Interviewer: The target is a haloacid dehalogenase from Burkholderiales: MDDLLTDYRPRLQRFLRASDFARSGAVITDLDGTAVHEVEGRVLLSRSVELGLQQVHAAGREVLINTLRFPLSIMRVFGADWRRASGSDMTVVSLKGSLVGRIVASQGGELAFEEVHAFTLTTQEVDEVLQGVRGLVEQGAQDLLVFFYPRRWQEGELIWTPDAQRIAPVQAKYRSASRVLSGGLPALEAALHAQPQCMVFLLIDAPQDRLMAYQHTAQTRFVTRQGVDKRSGALALAAHLRVSLADSIGAGDAETDTFLDEVGFAAIVGNQDVGFKGRVDTVRLPDAPAFGELLLSVAEAVR

The starting minibinder is: SIGGSLAIFIAIALMKYGLKNMKSPKAQKLKKKLDKMDKFDNPEELIKEFGKDFIKEIKKLQKEVKELQKDPSADEQ

Folding the sequences together gives this model.
């Protein structure tokens, strides 16, 4: 609350003057809880943040997305609007750092993902997931959902349930998932070993009326290869693009936004108690409109 | 290595699930400790927040949960 009364503009101006943002920096931002929010069962990109990011890009700075979302989900939430507004590809760290690349347009206008790096679970890590799922099911966790995300981005999001009768209601709730399956642990084992997996997401006791379940329930876990997270993904993308994260502005809202410790200037959006700090400065913004206003100030300053 | 982040998550998830329906003050205290540890995705984050002895704390919590599960009458207190 007290941080809402602090004017961030002098601190932002100081960072922009002291850093190499205008030459080698970027804006790197989370989506959910930062730029994107759920309103009455719909996932909406904040218009003010969209405009702010567009203006930063028009001013000549890279705009990078760092999200838990898989490429098809990014395309639905933001990618088409970004392409229309900017005429540019969207550069992303997706799946909690595990799948880094670009959302591009084909000649037909259909969006696609162009992979730069993939950091997939090892066979041992897949086996550990299977062992853990077995333990949960044996303790009676019939409400467990296992989301998994193959390296082949076209596969999208797949969901396994231990109870075949839950396939239909789970599919109805998670309409964007490509497939919901059951068949017990043998089916999950076959599916996880059929191809490399970028991420597994374990969900128990999900609220019935919420799509962004990880923000509304206490019993979730995102599983990536050891050492892979939003920080490592941001470092990999920045190296590929020759962007200096230390001269960059980052925004996020949650404990998974580990890249905020690597950026020069960090904006924490909303009320979550997160301890990340930018290398130069950190501010707290009350909501997405305030983040949009900050982005407009950045664009104005670098023109 | 201090153990894989996946092994830590599975241990926390199993403990939380085992305590799910227990109501005693002891079970509630254990749930609170587990919730704090569950906020972090990897061993490096846990070391940063809780220090390098967090593996010992996880093993201690595993033992306490197992003991509470063996004696359901203690949960009724």
């Amino acid at each position: 609350m007290d941080d809402l009364l602090t004017d961030y503009r002098p601190r932002l101006q100081r960072f922009l003057r002291a850093s190499d943002f205008a030459r080698s920096g970027a804006v790197i931002t989370d989506l959910d809880g930062t730029a994107v929010h759920e309103v009455e069962g719909r996932v909406l990109l904040s218009r003010s943040v969209e405009l702010g990011l567009q203006q930063v890009h028009a001013a000549g700075r890279e705009v990078l997305i760092n999200t838990l979302r898989f490429p098809l989900s990014i395309m639905r939430v933001f990618g088409a609007d970004w392409r229309r507004a900017s005429g540019s590809d969207m550069t992303v760290v997706s799946l909690k750092g595990s799948l880094v690349g670009r959302i591009v347009a084909s000649q037909g206008g259909e969006l696609a993902f162009e992979e730069v790096h993939a950091f997939t679970l090892t066979t041992q890590e897949v086996d550990e997931v299977l062992q853990g799922v077995r333990g949960l099911v044996e303790q009676g966790a019939q409400d467990l959902l296992v989301f998994f995300y193959p390296r082949r981005w076209q596969e999208g999001e797949l969901i396994w349930t231990p109870d075949a009768q839950r396939i239909a209601p789970v599919q109805a709730k998670y309409r964007s998932a490509s497939r919901v399956l059951s068949g017990g642990l043998p089916a999950l084992e076959a599916a996880l070993h059929a191809q490399p997996q970028c991420m597994v997401f374990l969900l128990i006791d999900a609220p019935q009326d919420r799509l962004m379940a990880y923000q509304h329930t206490a019993q979730t876990r995102f599983v990536t290869r050891q050492g892979v997270d939003k920080r490592s993904g941001a470092l990999a993308l920045a190296a590929h693009l020759r962007v200096s994260l230390a001269d960059s502005i980052g925004a996020g809202d949650a404990e998974t936004d580990t890249f905020l410790d690597e950026v020069g200037f960090a904006a924490i959006v909303g009320n979550q108690d997160v301890g990340f700090k930018g290398r130069v400065d950190t501010v707290r913004l009350p909501d997405a409109p305030a983040f949009g206003e900050l982005l407009l100030s950045v664009a104005e300053a670098v023109r | 290595s201090i153990g894989g982040s996946l092994a830590i998550f599975i241990a926390i998830a199993l403990m939380k699930y085992g305590l799910k329906n227990m109501k005693s003050p002891k079970a509630q205290k254990l749930k609170k400790k587990l919730d704090k540890m569950d906020k972090f995705d990897n061993p490096e984050e846990l070391i940063k927040e809780f220090g390098k002895d967090f593996i010992k704390e996880i093993k201690k919590l595993q033992k306490e949960v197992k003991e509470l599960q063996k004696d359901p009458s203690a949960d009724e207190q």

Designer: All the structures and binding effects we discuss are computed predictions, not measurements.

Interviewer: Binder loop residue F40 only grazes target R221. What does F40->Y do to predicted binding?

Designer: It is essentially unchanged, so the starting sequence remains the working design. The variant cannot be placed reliably on the target, leaving the tyrosine's contacts unknown.

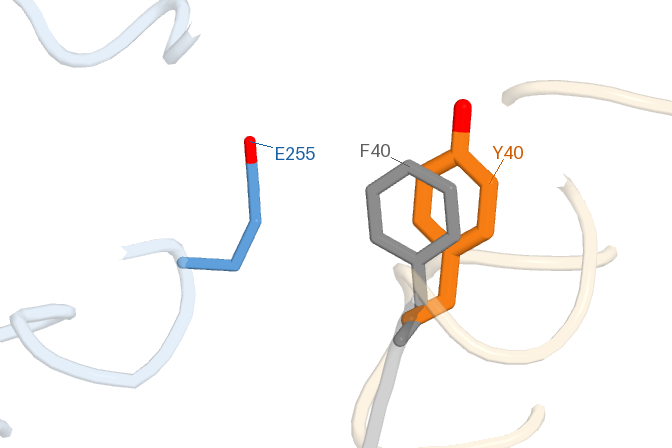
F40->Y near target E255, with the old side chain gray, the new one orange and target residues blue. Here and below, any dashes link polar atoms that lie close in one sampled model; only those that persist from model to model count as bonds in the text.

Interviewer: D38, in the binder's second helix, forms a salt bridge and a backbone hydrogen bond with target R221. Is binding lower or higher after D38->A?

Designer: Neither; the prediction is about the same, and D38 stays. Alanine makes no lasting target contact, so that salt bridge appears dispensable.

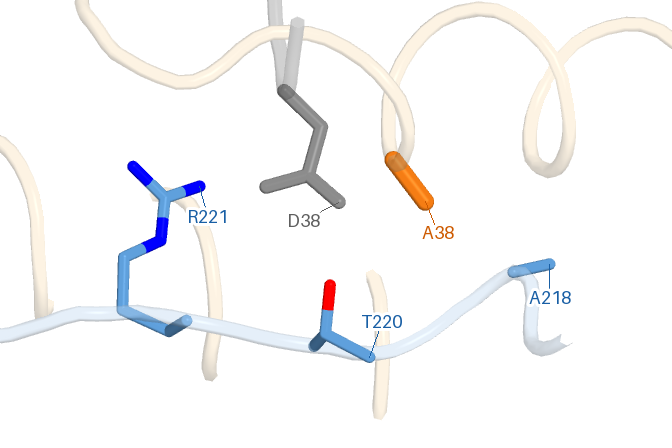
D38->A with target A218, T220 and R221.

Interviewer: I10, in the binder's first helix, rests against target G132. I10->M would impair recognition: true?

Designer: Not true; predicted recognition improves greatly, and M10 enters the working design. Methionine keeps the G132 contact and reaches target L202, while binder A7 and A13 gain backbone hydrogen bonds to target E128 and Q219, respectively. Its longer, flexible chain probably fills hydrophobic space that isoleucine cannot reach.

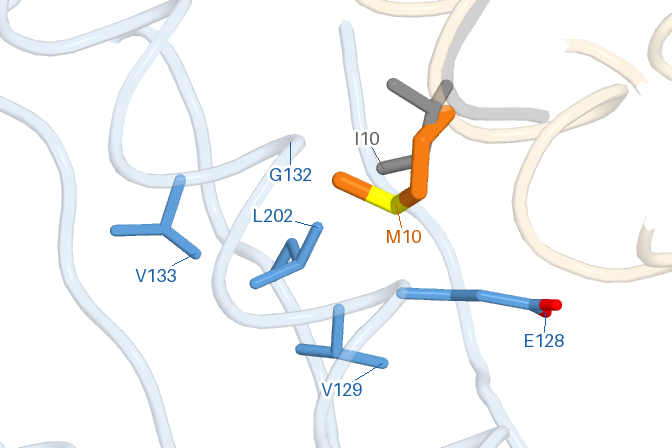
I10->M with target V129, G132, V133 and L202.

Interviewer: In that helix, binder L6 contacts target E125, E128 and V223, while binder G18 brushes target Q139. Up, down or flat: binding after L6->I with G18->A?

Designer: Up, by the prediction, and both carry forward. I6 keeps those contacts and adds target V129; A18 still only brushes Q139. Isoleucine may fit better, and alanine may steady the helix, but their contributions cannot be separated.

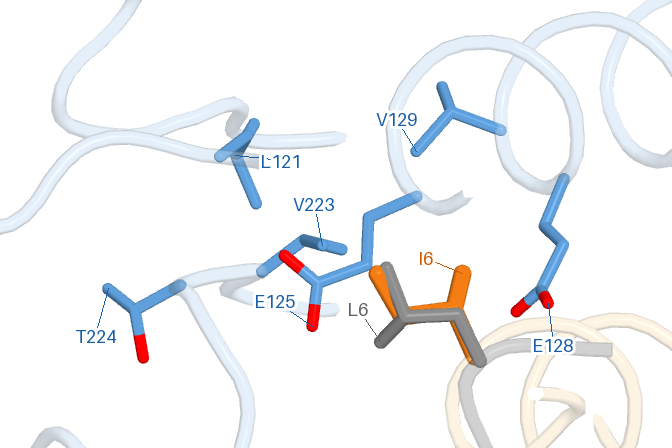
L6->I with target E125, E128, V129 and V223.

Interviewer: Also in the first helix, binder F9 lies against target R221. Binder Y17 nestles among target L136, Q139, G140, A141 and I204, hydrogen bonding to the G140 and A141 backbone. Does F9->M with Y17->A compromise recognition?

Designer: Yes, predicted recognition suffers badly, and neither is kept. M9 touches target R221 and V223, but A17 hardly reaches L136 and Q139. Losing tyrosine's broad packing and hydrogen bonds is the likelier cause, though neither mutation is tested alone.

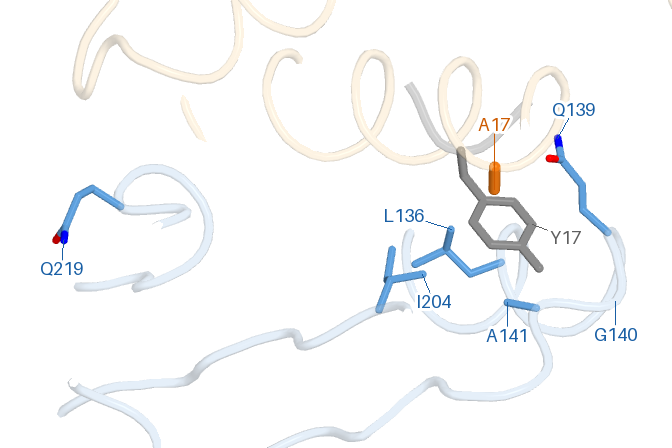
Y17->A with target L136, Q139, G140, A141 and I204.

Interviewer: The backbone of binder A13, in the first helix, hydrogen bonds to target Q219. What consequence does A13->N have?

Designer: Predicted binding becomes weaker, so alanine stays. Asparagine meets target I204, while binder I6 loses its hydrogen bond to target E128 and binder K16 leaves target Q219. A polar amide may be costly to bury beside this hydrophobic surface.

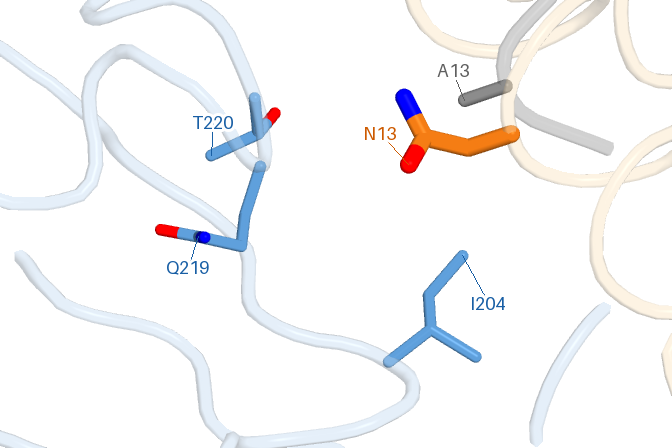
A13->N with target I204, Q219 and T220.

Interviewer: In the binder loop, F40 now makes a backbone hydrogen bond to target R221, and D41 a salt bridge to target K96. Is binding lower or higher after F40->S with D41->N?

Designer: Lower, as modelled, and the pair is dropped. Both interactions disappear: S40 merely skims target E255, and N41 skims K96, E255 and T256. Losing the charge, the aromatic ring or both may loosen the loop's hold.

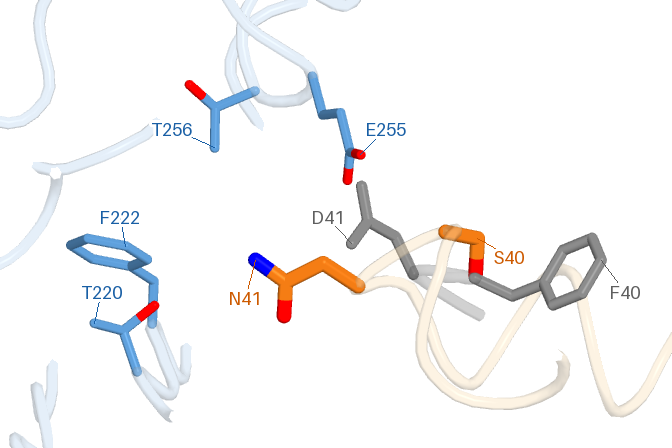
F40->S and D41->N near target T220, F222, E255 and T256, with the old binder laid onto the new pose.

Interviewer: Binder I6 sits against target E125, E128, V129 and V223; K20, further along the binder helix, just reaches target D205. I6->L with K20->E would impair recognition: true?

Designer: True, predicted recognition is severely impaired, and the working design stands. No reliable bound arrangement emerges, so contacts cannot explain it. Since earlier designs accommodate L6, I suspect repulsion between E20 and target D205, but that mutation is not isolated.

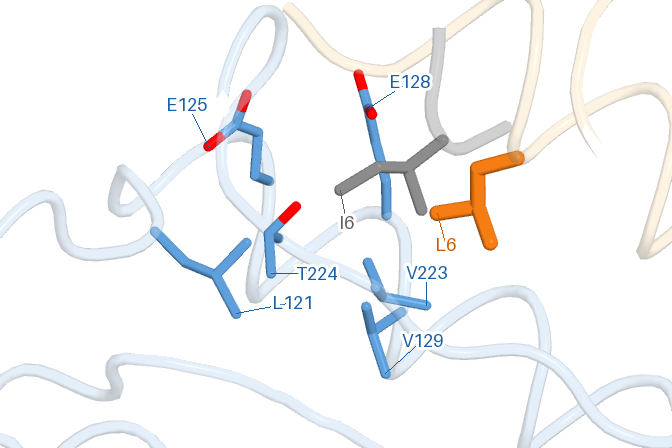
I6->L with target E125, E128, V129 and V223.

Interviewer: Binder L14, in the first helix, touches target G135 and L136, with a backbone hydrogen bond to Q139. Up, down or flat after L14->V?

Designer: Computed binding goes up, and V14 joins the working design. Valine retains the G135 and L136 contacts, and binder Q69 gains a hydrogen bond to target Q139, although binder Y17 loses its bond to target A141. A shorter side chain may sit more comfortably against this target helix.

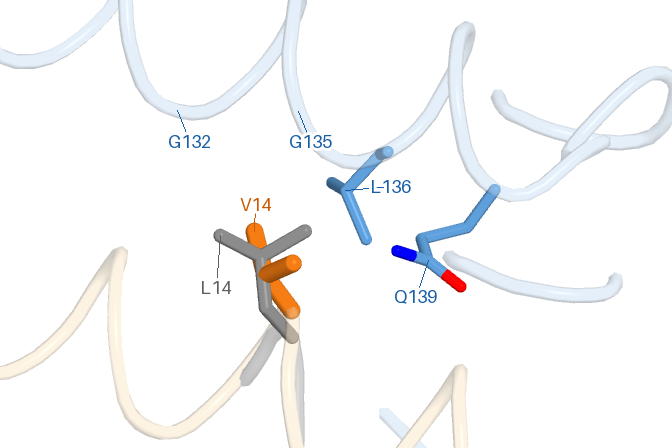
L14->V with target G132, G135, L136 and Q139.

Interviewer: Back to binder A13 and its backbone bond to target Q219. Does A13->L compromise recognition?

Designer: No, predicted recognition is about the same, and A13 remains. Leucine reaches target L136 and L202, so there seems to be room, though filling it brings no clear gain. That suggests asparagine's difficulty is its amide rather than its size.

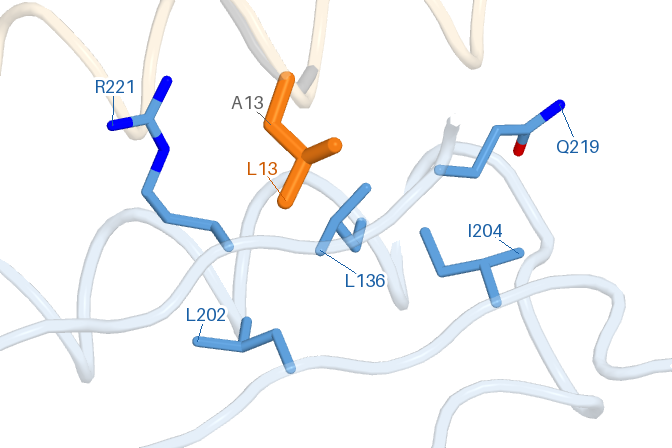
A13->L with target L136, L202, I204 and Q219.

Interviewer: Binder I6 contacts target E125, E128, V129 and V223, with a backbone hydrogen bond to E128. What follows from I6->V?

Designer: Essentially no change in expected binding, so I6 stays. Valine gives up V129 and the hydrogen bond, but binder M10 picks up V129 and binder S5 bonds to target Q226. These neighbours may compensate for the smaller side chain.

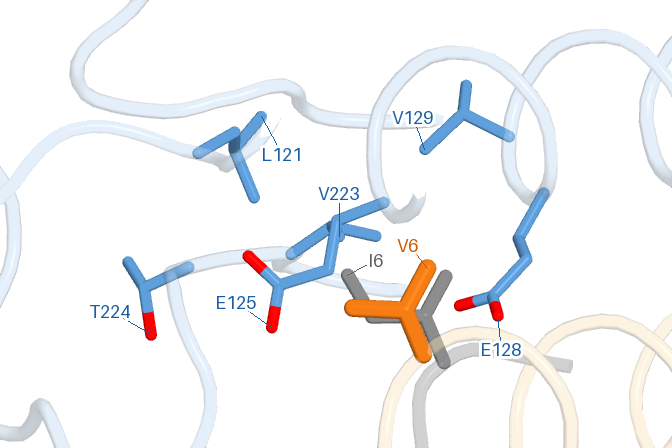
I6->V with target E125, E128, V129 and V223.

Interviewer: With binder I6 on that same patch and binder F9 against target R221, is binding lower or higher after I6->S with F9->L?

Designer: It is predicted to be lower, and neither carries forward. Serine hydrogen bonds to target E128 and the E125 backbone but loses V129 and V223; L9 still touches R221. Polar bonds may not replace hydrophobic packing here, though losing the F9 ring could also matter.

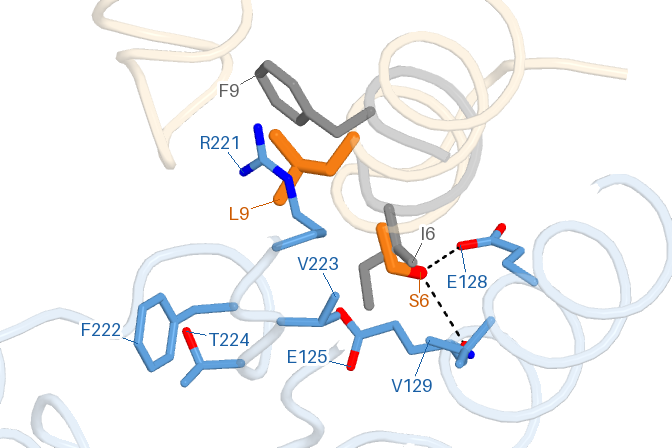
I6->S and F9->L with target E125, E128, V129, R221 and V223.

Interviewer: Binder A13 still has its backbone bond to target Q219. A13->S would impair recognition: true?

Designer: Not true; modelled recognition holds steady, and alanine is retained. Serine hydrogen bonds to target R221, while binder D38 and F40 lose their backbone bonds to that arginine and D41 its salt bridge with it. The small hydroxyl finds a partner, but the gain and losses may cancel.

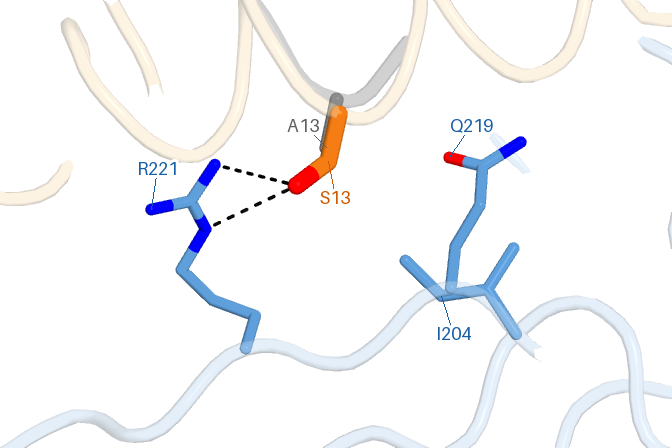
A13->S with target I204, Q219 and R221.

Interviewer: Binder G4, in the loop before the first helix, lightly touches target E128. Up, down or flat after G4->R?

Designer: Predicted binding goes down, so glycine stays. Arginine forms no salt bridge and scarcely touches E128, while binder I6 and F40 lose their backbone bonds to target E128 and R221, respectively. Glycine's flexibility may help the start of the helix settle.

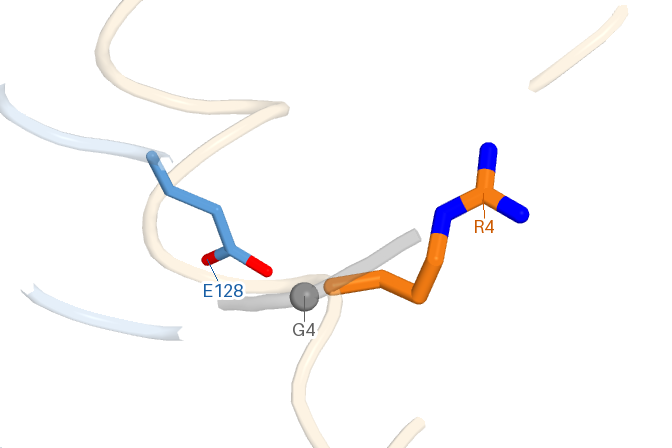
G4->R beside target E128.

Interviewer: Binder A18, in the first helix, now rests on target Q139. Does A18->P compromise recognition?

Designer: Yes, it is predicted to, and A18 remains. Proline still contacts Q139, and binder K20 gains a salt bridge to target D143. However, binder A13 loses its bond to target Q219, and binder D41 its bridges to target K96 and R221. Proline lacks a backbone amide hydrogen and probably distorts the helix.

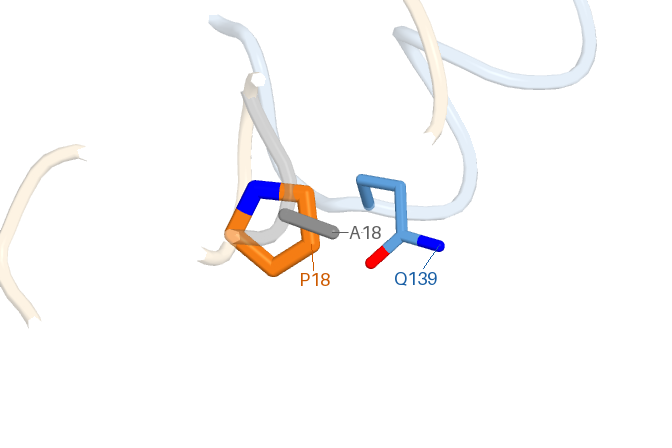
A18->P beside target Q139.

Interviewer: Binder A13 and F40 make backbone bonds to target Q219 and R221, respectively. What is the effect of A13->L with F40->H?

Designer: Computed binding is essentially unchanged, and neither is adopted. Leucine contacts target L136, L202 and Q219, while histidine preserves the backbone bond to R221. Both positions appear to tolerate these replacements.

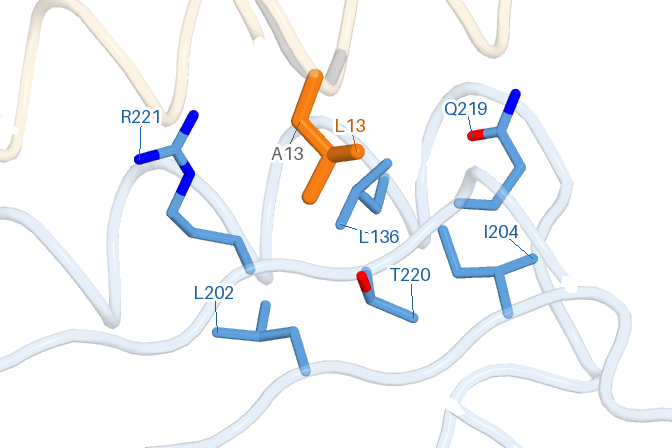
A13->L with target L136, L202, Q219 and R221.

Interviewer: Which design comes out best overall?

Designer: The one carrying L6->I, I10->M, L14->V and G18->A, which has a confidently modelled interface and is predicted to bind far better than the start: SIGGSIAIFMAIAVMKYALKNMKSPKAQKLKKKLDKMDKFDNPEELIKEFGKDFIKEIKKLQKEVKELQKDPSADEQ

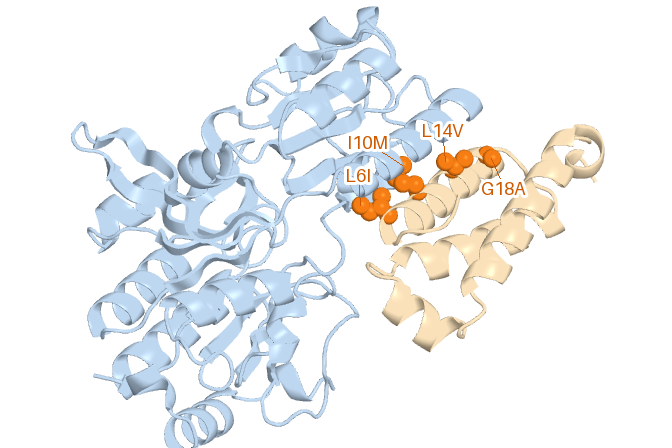
The whole final complex, with the target pale blue, the binder pale orange and side chains that differ from the start as orange spheres.

Interviewer: So what does this target want from a binder?

Designer: The predictions favor a first helix with a well-fitted hydrophobic face. That means isoleucine or valine at binder position 6 against target E125, E128 and V223, flexible methionine at 10 reaching target L202, and compact valine at 14 against target G135 and L136. They favor keeping the binder's aromatic pair, F9 on target R221 and Y17 at the target loop around G140. Alanine serves at binder positions 13 and 18, and the binder loop does well with an aromatic residue at 40 and aspartate at 41, near target K96 and R221.

In the binder, they disfavor arginine at 4, asparagine at 13 and proline at 18. Serine at 6, alanine at 17, glutamate at 20 and stripping the loop of its ring and charge also look risky, though that evidence comes only from paired mutations.